Side-chain replacements in a minibinder against a lactoylglutathione lyase family enzyme

The site on this catechol 2,3-dioxygenase-like lactoylglutathione lyase family enzyme posed a mixed chemical problem. Its strands exposed aromatic and aliphatic side chains beside charged residues and loop backbone, so a binder had to cover nonpolar surface without leaving polar groups buried and unpaired.

Target sequence: MSTPQEDQGGATEVVKEPTTLLKLEVVVIPVADVDRALRFYQGLGWRLDADYEAGPKFRIVQLTPPGSACSIHLGRGLTPAAPGTAQGTYLVVSNIDQARADLISRGVEVSEVYHNVYDTGDQERVDGPAPDRRSYASFASFTDPDGNGWLLQEVKERQPGR

Starting binder, 72 residues: SKLAAKLSLAFQNLVTMATRADSPDAEEPLRRQLKYIESLAMELKRRYGDEDAIEIYKHGQKVFREAVDRVR

In silico complex, binder last:
Amino acid sequence: MSTPQEDQGGATEVVKEPTTLLKLEVVVIPVADVDRALRFYQGLGWRLDADYEAGPKFRIVQLTPPGSACSIHLGRGLTPAAPGTAQGTYLVVSNIDQARADLISRGVEVSEVYHNVYDTGDQERVDGPAPDRRSYASFASFTDPDGNGWLLQEVKERQPGR
Amino acid sequence: SKLAAKLSLAFQNLVTMATRADSPDAEEPLRRQLKYIESLAMELKRRYGDEDAIEIYKHGQKVFREAVDRVR
Repeated sequence: MSTPQEDQGGATEVVKEPTTLLKLEVVVIPVADVDRALRFYQGLGWRLDADYEAGPKFRIVQLTPPGSACSIHLGRGLTPAAPGTAQGTYLVVSNIDQARADLISRGVEVSEVYHNVYDTGDQERVDGPAPDRRSYASFASFTDPDGNGWLLQEVKERQPGR
Repeated sequence: SKLAAKLSLAFQNLVTMATRADSPDAEEPLRRQLKYIESLAMELKRRYGDEDAIEIYKHGQKVFREAVDRVR
């Protein structure tokens, strides 16, 4: 007498799809003058990883912000996007006043620090850091020589999973 | 052309892979990427006489060699 082998006789849990990990690895920043842009980003203290020029129509420069796993590419022949059109890219900093002062000391024009208030569905920019200095709430901005935009965002303590 | 855009992207990927390589295990993936770049460049030359594509491939060989030498 033998007991049949049960395969899956119990209650079936709903199987969630596996989460595919995605990492933002490289962002192309469209620039008109590669040497000017290289000087700007190198002047911020970003690490120069590579600079390869293959004739007059192709050049790739890779730079990495301090502490970032993501890099930027500048160059010629890399993107159809018009120079200066990259916007909305955030750089997270642990102290926005210090980060702003450092950029200013390197010759960058940086906006005043600001935060947003939300009243009855409106979002309004208000001068100064968020009064409680909570993470994610205080911002400043700057542009590179071609007009590509960068946002600083203060994050002192990350929310779980961030 | 679409083929030229593929070559540009393939070279960008090679630079990303090379600059992030941190062990000899990176050599085989880098070699495969370089062979892909070679195939694109040769096709551009064959179809269009594109000498700029050949120059890109030659620089790819340099990227490959420098990365492999660094991680050995």

All structures and binding effects were computed, not measured, and may be mistaken.

The starting binder met the target through helices 1 and 3. Each variant was made from, and compared with, the best binder so far, called the working design. All replacements were in the binder.

With Ser8Trp, the binder was predicted to bind about equally well. Its Ser8, in helix 1, had hydrogen bonded to the backbone of target Gly77. Tryptophan kept that bond and spread over target Phe58, Arg59, Ile60, Gly77 and Leu78. However, binder Phe11, Gln12 and Val15 each lost a contact, which may have offset the added surface. Serine was retained.

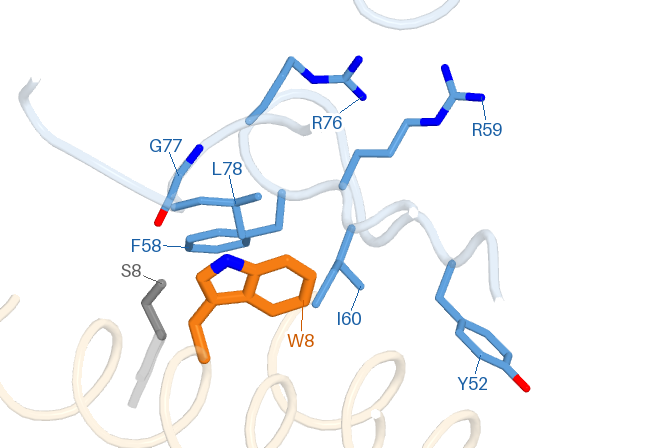
Ser8Trp is shown near target Phe58, Ile60 and Gly77, with the old side chain gray, the new one orange and target residues blue. Only one of the repeated predictions is pictured each time, with dashes for its possible hydrogen bonds; the discussion ignores those that don't recur across predictions.

Modelled binding moved downward after Val15Phe + Arg20Lys. In binder helix 1, Val15 had rested on target Ile60, while Arg20 formed a salt bridge with target Glu25 and hydrogen bonds to target Ser71 and nearby backbone. The variant could not be placed reliably. Phenylalanine may have been too bulky, or lysine unable to reproduce arginine's spread of hydrogen bonds.

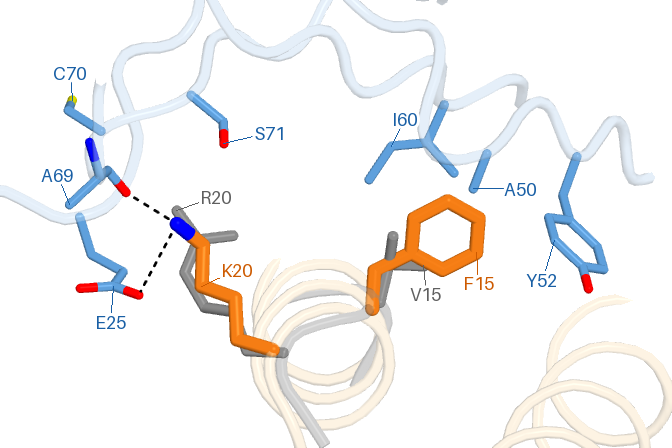
Val15Phe + Arg20Lys is shown with target Glu25, Ile60, Ala69 and Ser71.

The binder bearing Thr16Met performed like the working design in the prediction. The longer side chain in helix 1 kept threonine's contact with target Val26 and also reached target Glu25. That reach brought no evident benefit and was not carried forward.

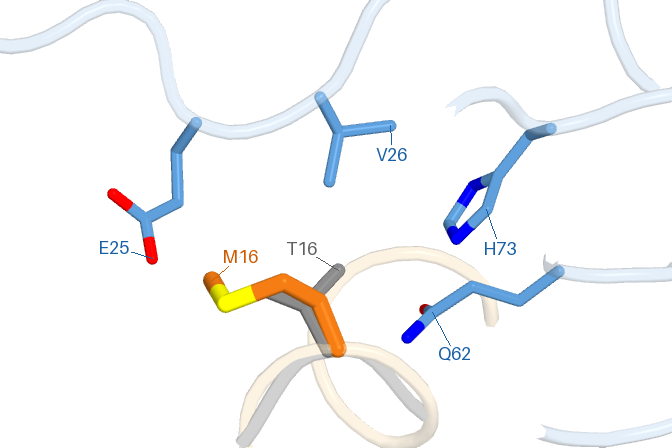
Thr16Met is shown with target Glu25 and Val26.

Ser8Met + Phe11Leu was expected to weaken binding. Binder Phe11, in helix 1, had lain against target Phe58 and Ile60, near the bond from binder Ser8 to target Gly77. Losing the ring or enlarging the serine could have disturbed this fit, but no dependable structure emerged to distinguish them.

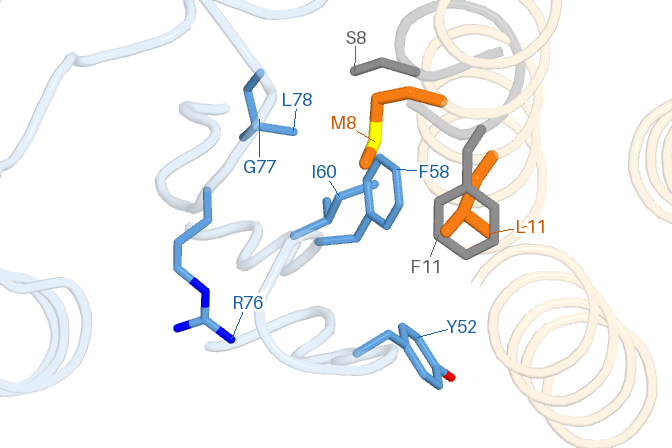
Ser8Met + Phe11Leu is shown with target Phe58, Ile60 and Gly77.

Predicted binding fell after Phe11His. The new contacts were uncertain, but histidine is smaller and more polar than phenylalanine, and probably suited the nonpolar patch at target Phe58 and Ile60 less well.

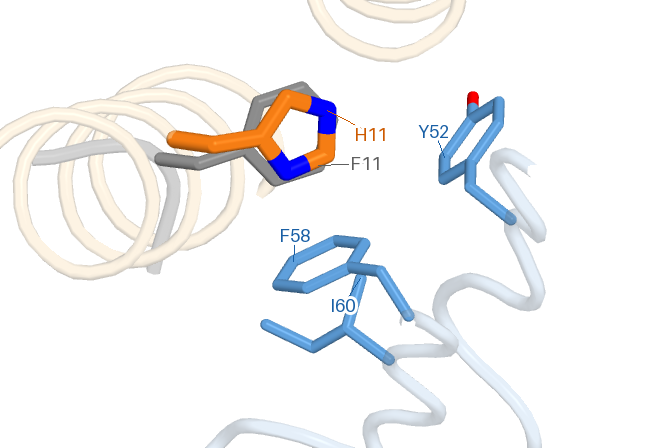
Phe11His is shown with target Tyr52, Phe58 and Ile60.

The Gln12Glu + Ile56Leu variant roughly matched the working design in the model. In helix 1, glutamate still lay against target Ile60 and Leu78 but lost glutamine's hydrogen bond to the latter's backbone, consistent with removal of the amide donor. In helix 3, leucine kept the contact with target Phe58 and added target Ala54. Contacts elsewhere were both gained and lost, and neither replacement was adopted.

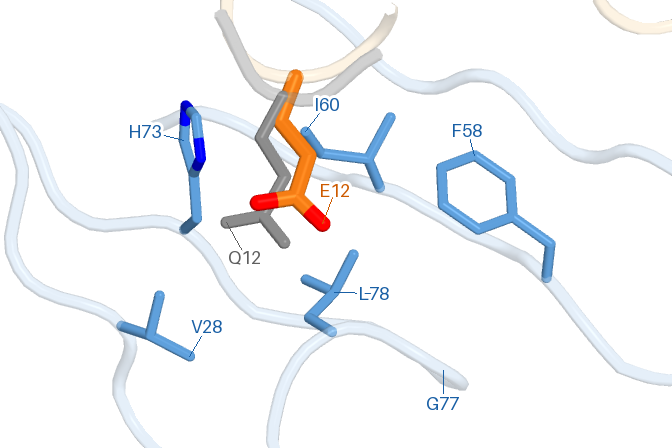
Gln12Glu is shown with target Ile60, His73 and Leu78.

With Asp52Tyr, the binder was predicted to bind worse. Its Asp52, in helix 3, had only grazed target Lys57, and the variant had no trustworthy placement. Exchanging a negative charge for a bulky ring may have removed a useful attraction to that lysine.

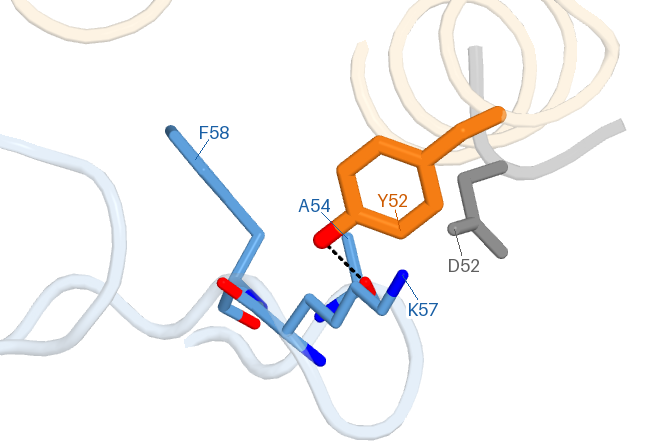
Binder Asp52Tyr is shown with target Ala54, Lys57 and Phe58.

Computed binding declined after Gln12Leu + Glu55Leu. Binder Gln12 had hydrogen bonded to the backbone of target Leu78, and binder Glu55, in helix 3, had touched target Ala54. A leucine side chain cannot form hydrogen bonds, which offered one explanation, but the binding geometry was unresolved and neither replacement could be singled out.

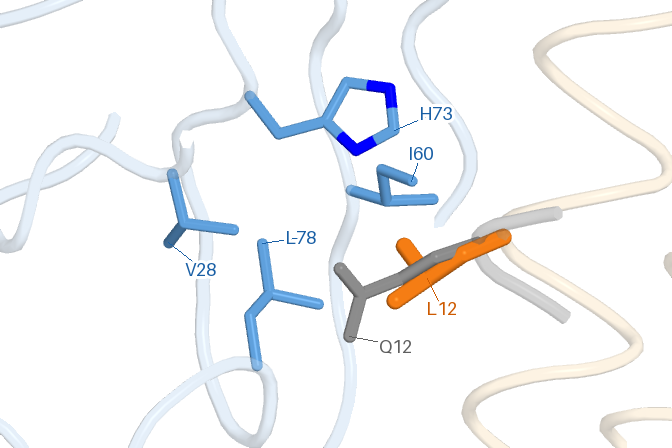
Gln12Leu is shown with target Val28, Ile60, His73 and Leu78.

The binder carrying Glu55Asp + Val63Leu was modelled as level with the working design and was set aside. In helix 3, the shorter aspartate scarcely reached target Ala54, while leucine preserved valine's contact with target Tyr52. Binder Glu66 lost its hydrogen bond to that tyrosine, and binder His59 shifted its packing onto the ring from target Glu53 and Ala54. The changes appeared to balance.

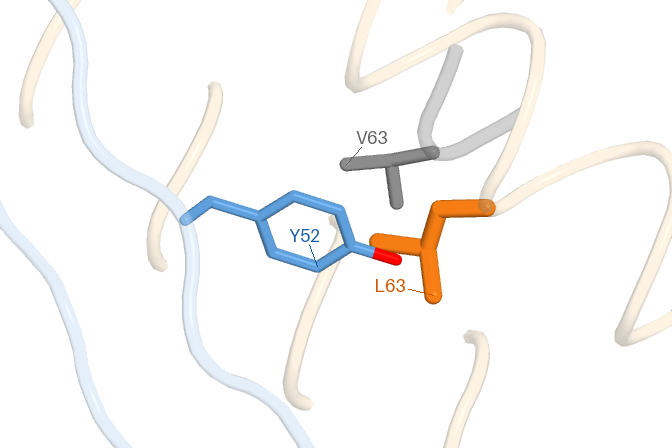
Val63Leu is shown with target Tyr52.

Arg20Met was predicted to make binding worse. Methionine is long and flexible but uncharged, and could supply neither the salt bridge to target Glu25 nor arginine's hydrogen bonds to target Ser71 and the backbone of target Glu25 and Ala69. Although the resulting complex was uncertain, the decline suggested that this polar network mattered.

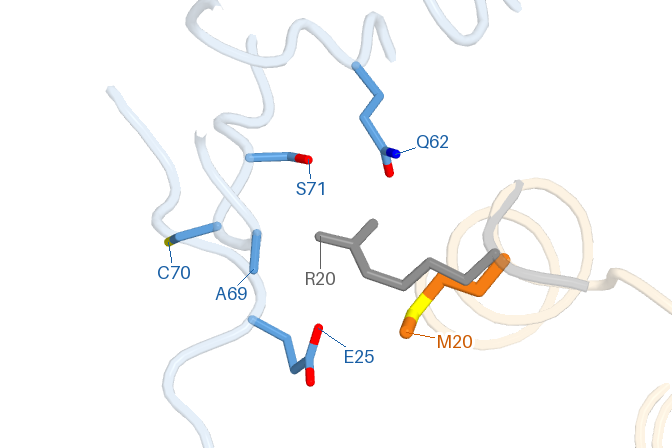
Arg20Met is shown with target Glu25, Ala69 and Ser71.

In the model, binding dropped after Phe11Tyr + Thr19His. Binder Thr19, in helix 1, had fitted against target Asp49 and Gln62, hydrogen bonding to the latter. No reliable arrangement was found for the variant. Histidine may have crowded that spot, or the tyrosine hydroxyl may have been poorly accommodated near target Phe58 and Ile60.

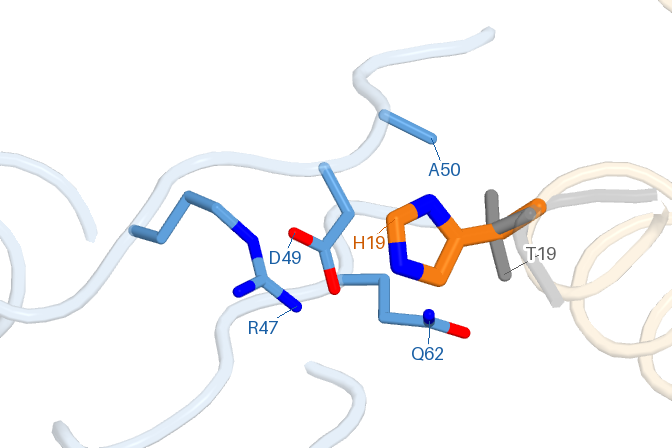
Thr19His is shown with target Asp49 and Gln62.

The binder bearing Ser8Phe + His59Val outperformed the working design in the prediction and took its place. Phenylalanine exchanged serine's bond to target Gly77 for packing against target Phe58. In helix 3, valine gave up histidine's contacts with target Glu53, including a backbone hydrogen bond, and sat against target Tyr52 and Ala54, a plausible setting for a compact nonpolar group. Binder Gln12 switched its hydrogen bond from target Leu78 to target His73, and binder Thr16 left target Val26. This comparison did not separate the two replacements.

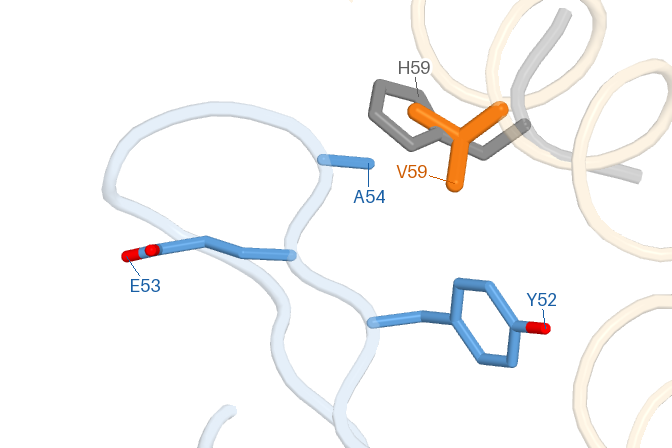
His59Val is shown with target Tyr52, Glu53 and Ala54.

With Asp52Ser, the binder was expected to bind less well. In the new working design, its Asp52 formed a salt bridge with target Lys57, whereas the short, neutral serine made no lasting contact. Loss of the charge pair was the likely cause.

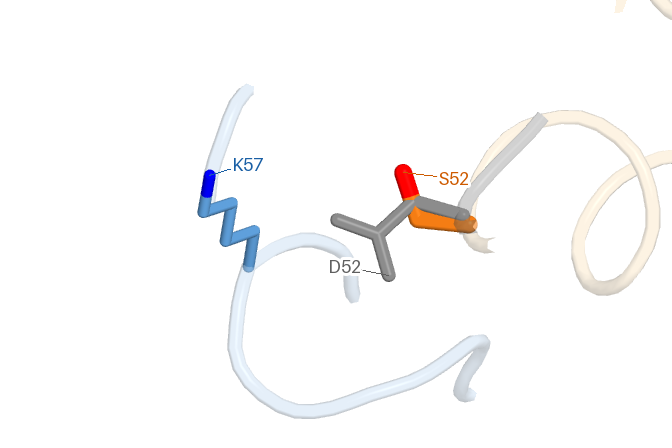
Asp52Ser is shown with target Lys57.

Predicted binding moved upward after Phe11Met + Met42Tyr, and both were carried forward. Binder Phe11 had contacted target Tyr52, Phe58 and Ile60, of which methionine kept only Phe58. Binder Phe8, Asp52 and Ile56 gained packing against target Gly77, Lys57 and Phe58, respectively, while binder Glu55 left target Ala54. The flexible, nonpolar methionine may have let its neighbours settle closer. Position 42, in binder helix 2, had no persistent target contact before or after, but an indirect contribution remained possible.

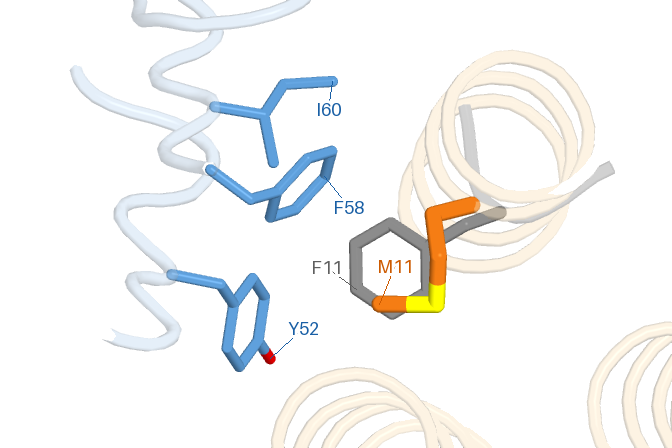
Phe11Met is shown with target Tyr52, Phe58 and Ile60.

The Ile37Val variant was computed to perform like the working design and was not kept. Neither side chain at this helix 2 position engaged the target steadily, consistent with the neutral result of trimming one carbon.

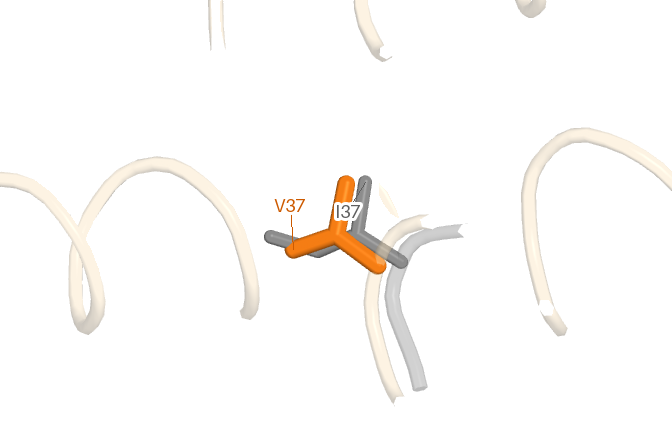
Ile37Val is shown, with no target residue close enough to be drawn.

With Phe8Ser, the binder was predicted to bind better, and it became the working design. Restoring serine gave up the ring's packing against target Lys57, Phe58 and Gly77 but recovered the hydrogen bond to the Gly77 backbone. Binder Gln12 returned from target His73 to the backbone of target Leu78, and binder Thr16 regained target Val26. The small residue apparently let helix 1 seat more favorably. This also suggested that His59Val had driven the earlier paired gain, although the intervening replacements left that uncertain.

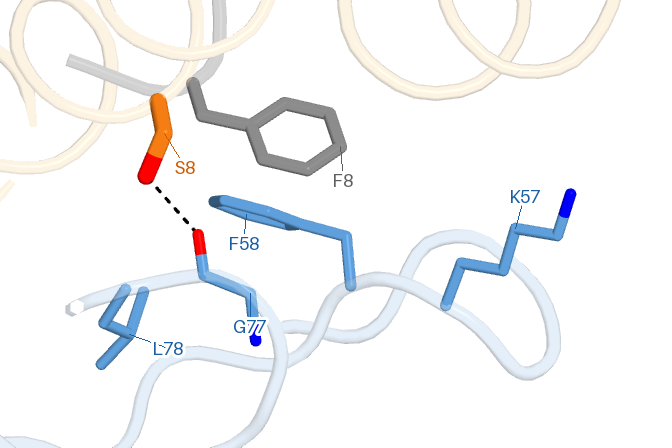
Phe8Ser is shown with target Lys57, Phe58, Gly77 and Leu78.

Modelled binding decreased after Asp52Ile + Val59Ile. Binder Ile52 lost aspartate's packing and salt bridge with target Lys57, while binder Ile59 kept valine's contacts with target Tyr52 and Ala54 and added target Glu53. The lost charge fitted the other results at binder position 52, though a cost from the larger residue at 59 was not excluded.

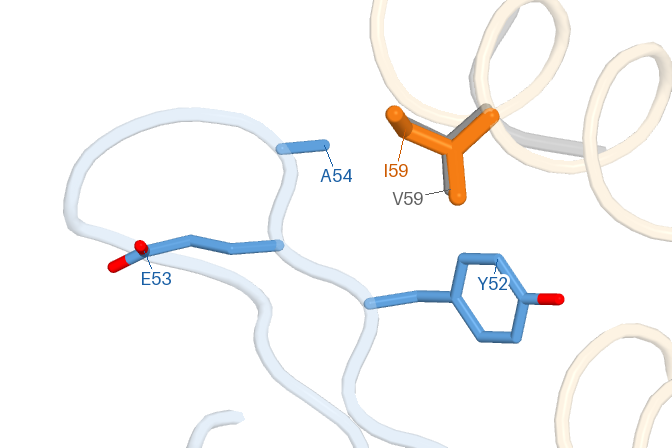
Val59Ile is shown with target Tyr52, Glu53 and Ala54.

The best design overall carried Phe11Met + Met42Tyr + His59Val, with its original Ser8 restored. It was predicted to bind far better than the starting binder, and its interface was modelled with confidence.

Final sequence: SKLAAKLSLAMQNLVTMATRADSPDAEEPLRRQLKYIESLAYELKRRYGDEDAIEIYKVGQKVFREAVDRVR

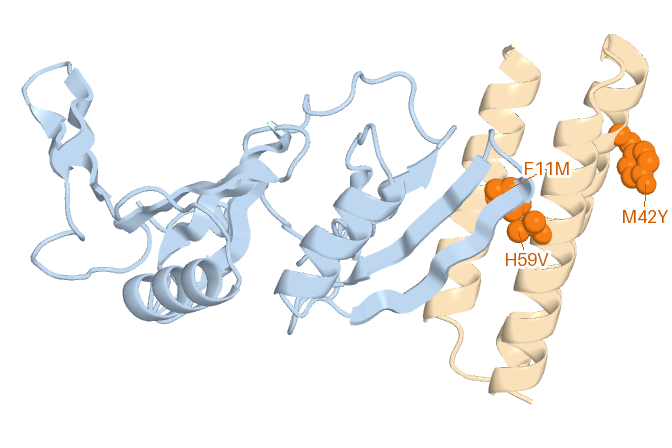
The final complex is shown with the target pale blue, the binder pale orange and the side chains that differ from the start as orange spheres.

Taken together, the predictions favored moderately sized nonpolar side chains over the target's strands. These were binder Met11 and Ile56 on target Phe58, binder Val15 on target Ile60, and binder Val59 and Val63 on target Tyr52, although Met11 and Val59 were each introduced only in a pair. Around this patch they favored two charged anchors, binder Arg20 at target Glu25 and binder Asp52 at target Lys57, and every variant that altered either fared worse.

The preferred design also hydrogen bonded to the target's Gly77 and Leu78 backbone through a small Ser8 and the amide-bearing Gln12, and to target Gln62 through its Thr19. The predictions argued against removing either anchor's charge or placing polar histidine at binder position 11 and, less certainly, against rings at binder positions 15 and 19. Extra contact from bulkier residues at binder positions 8 and 16 did not by itself improve predicted binding.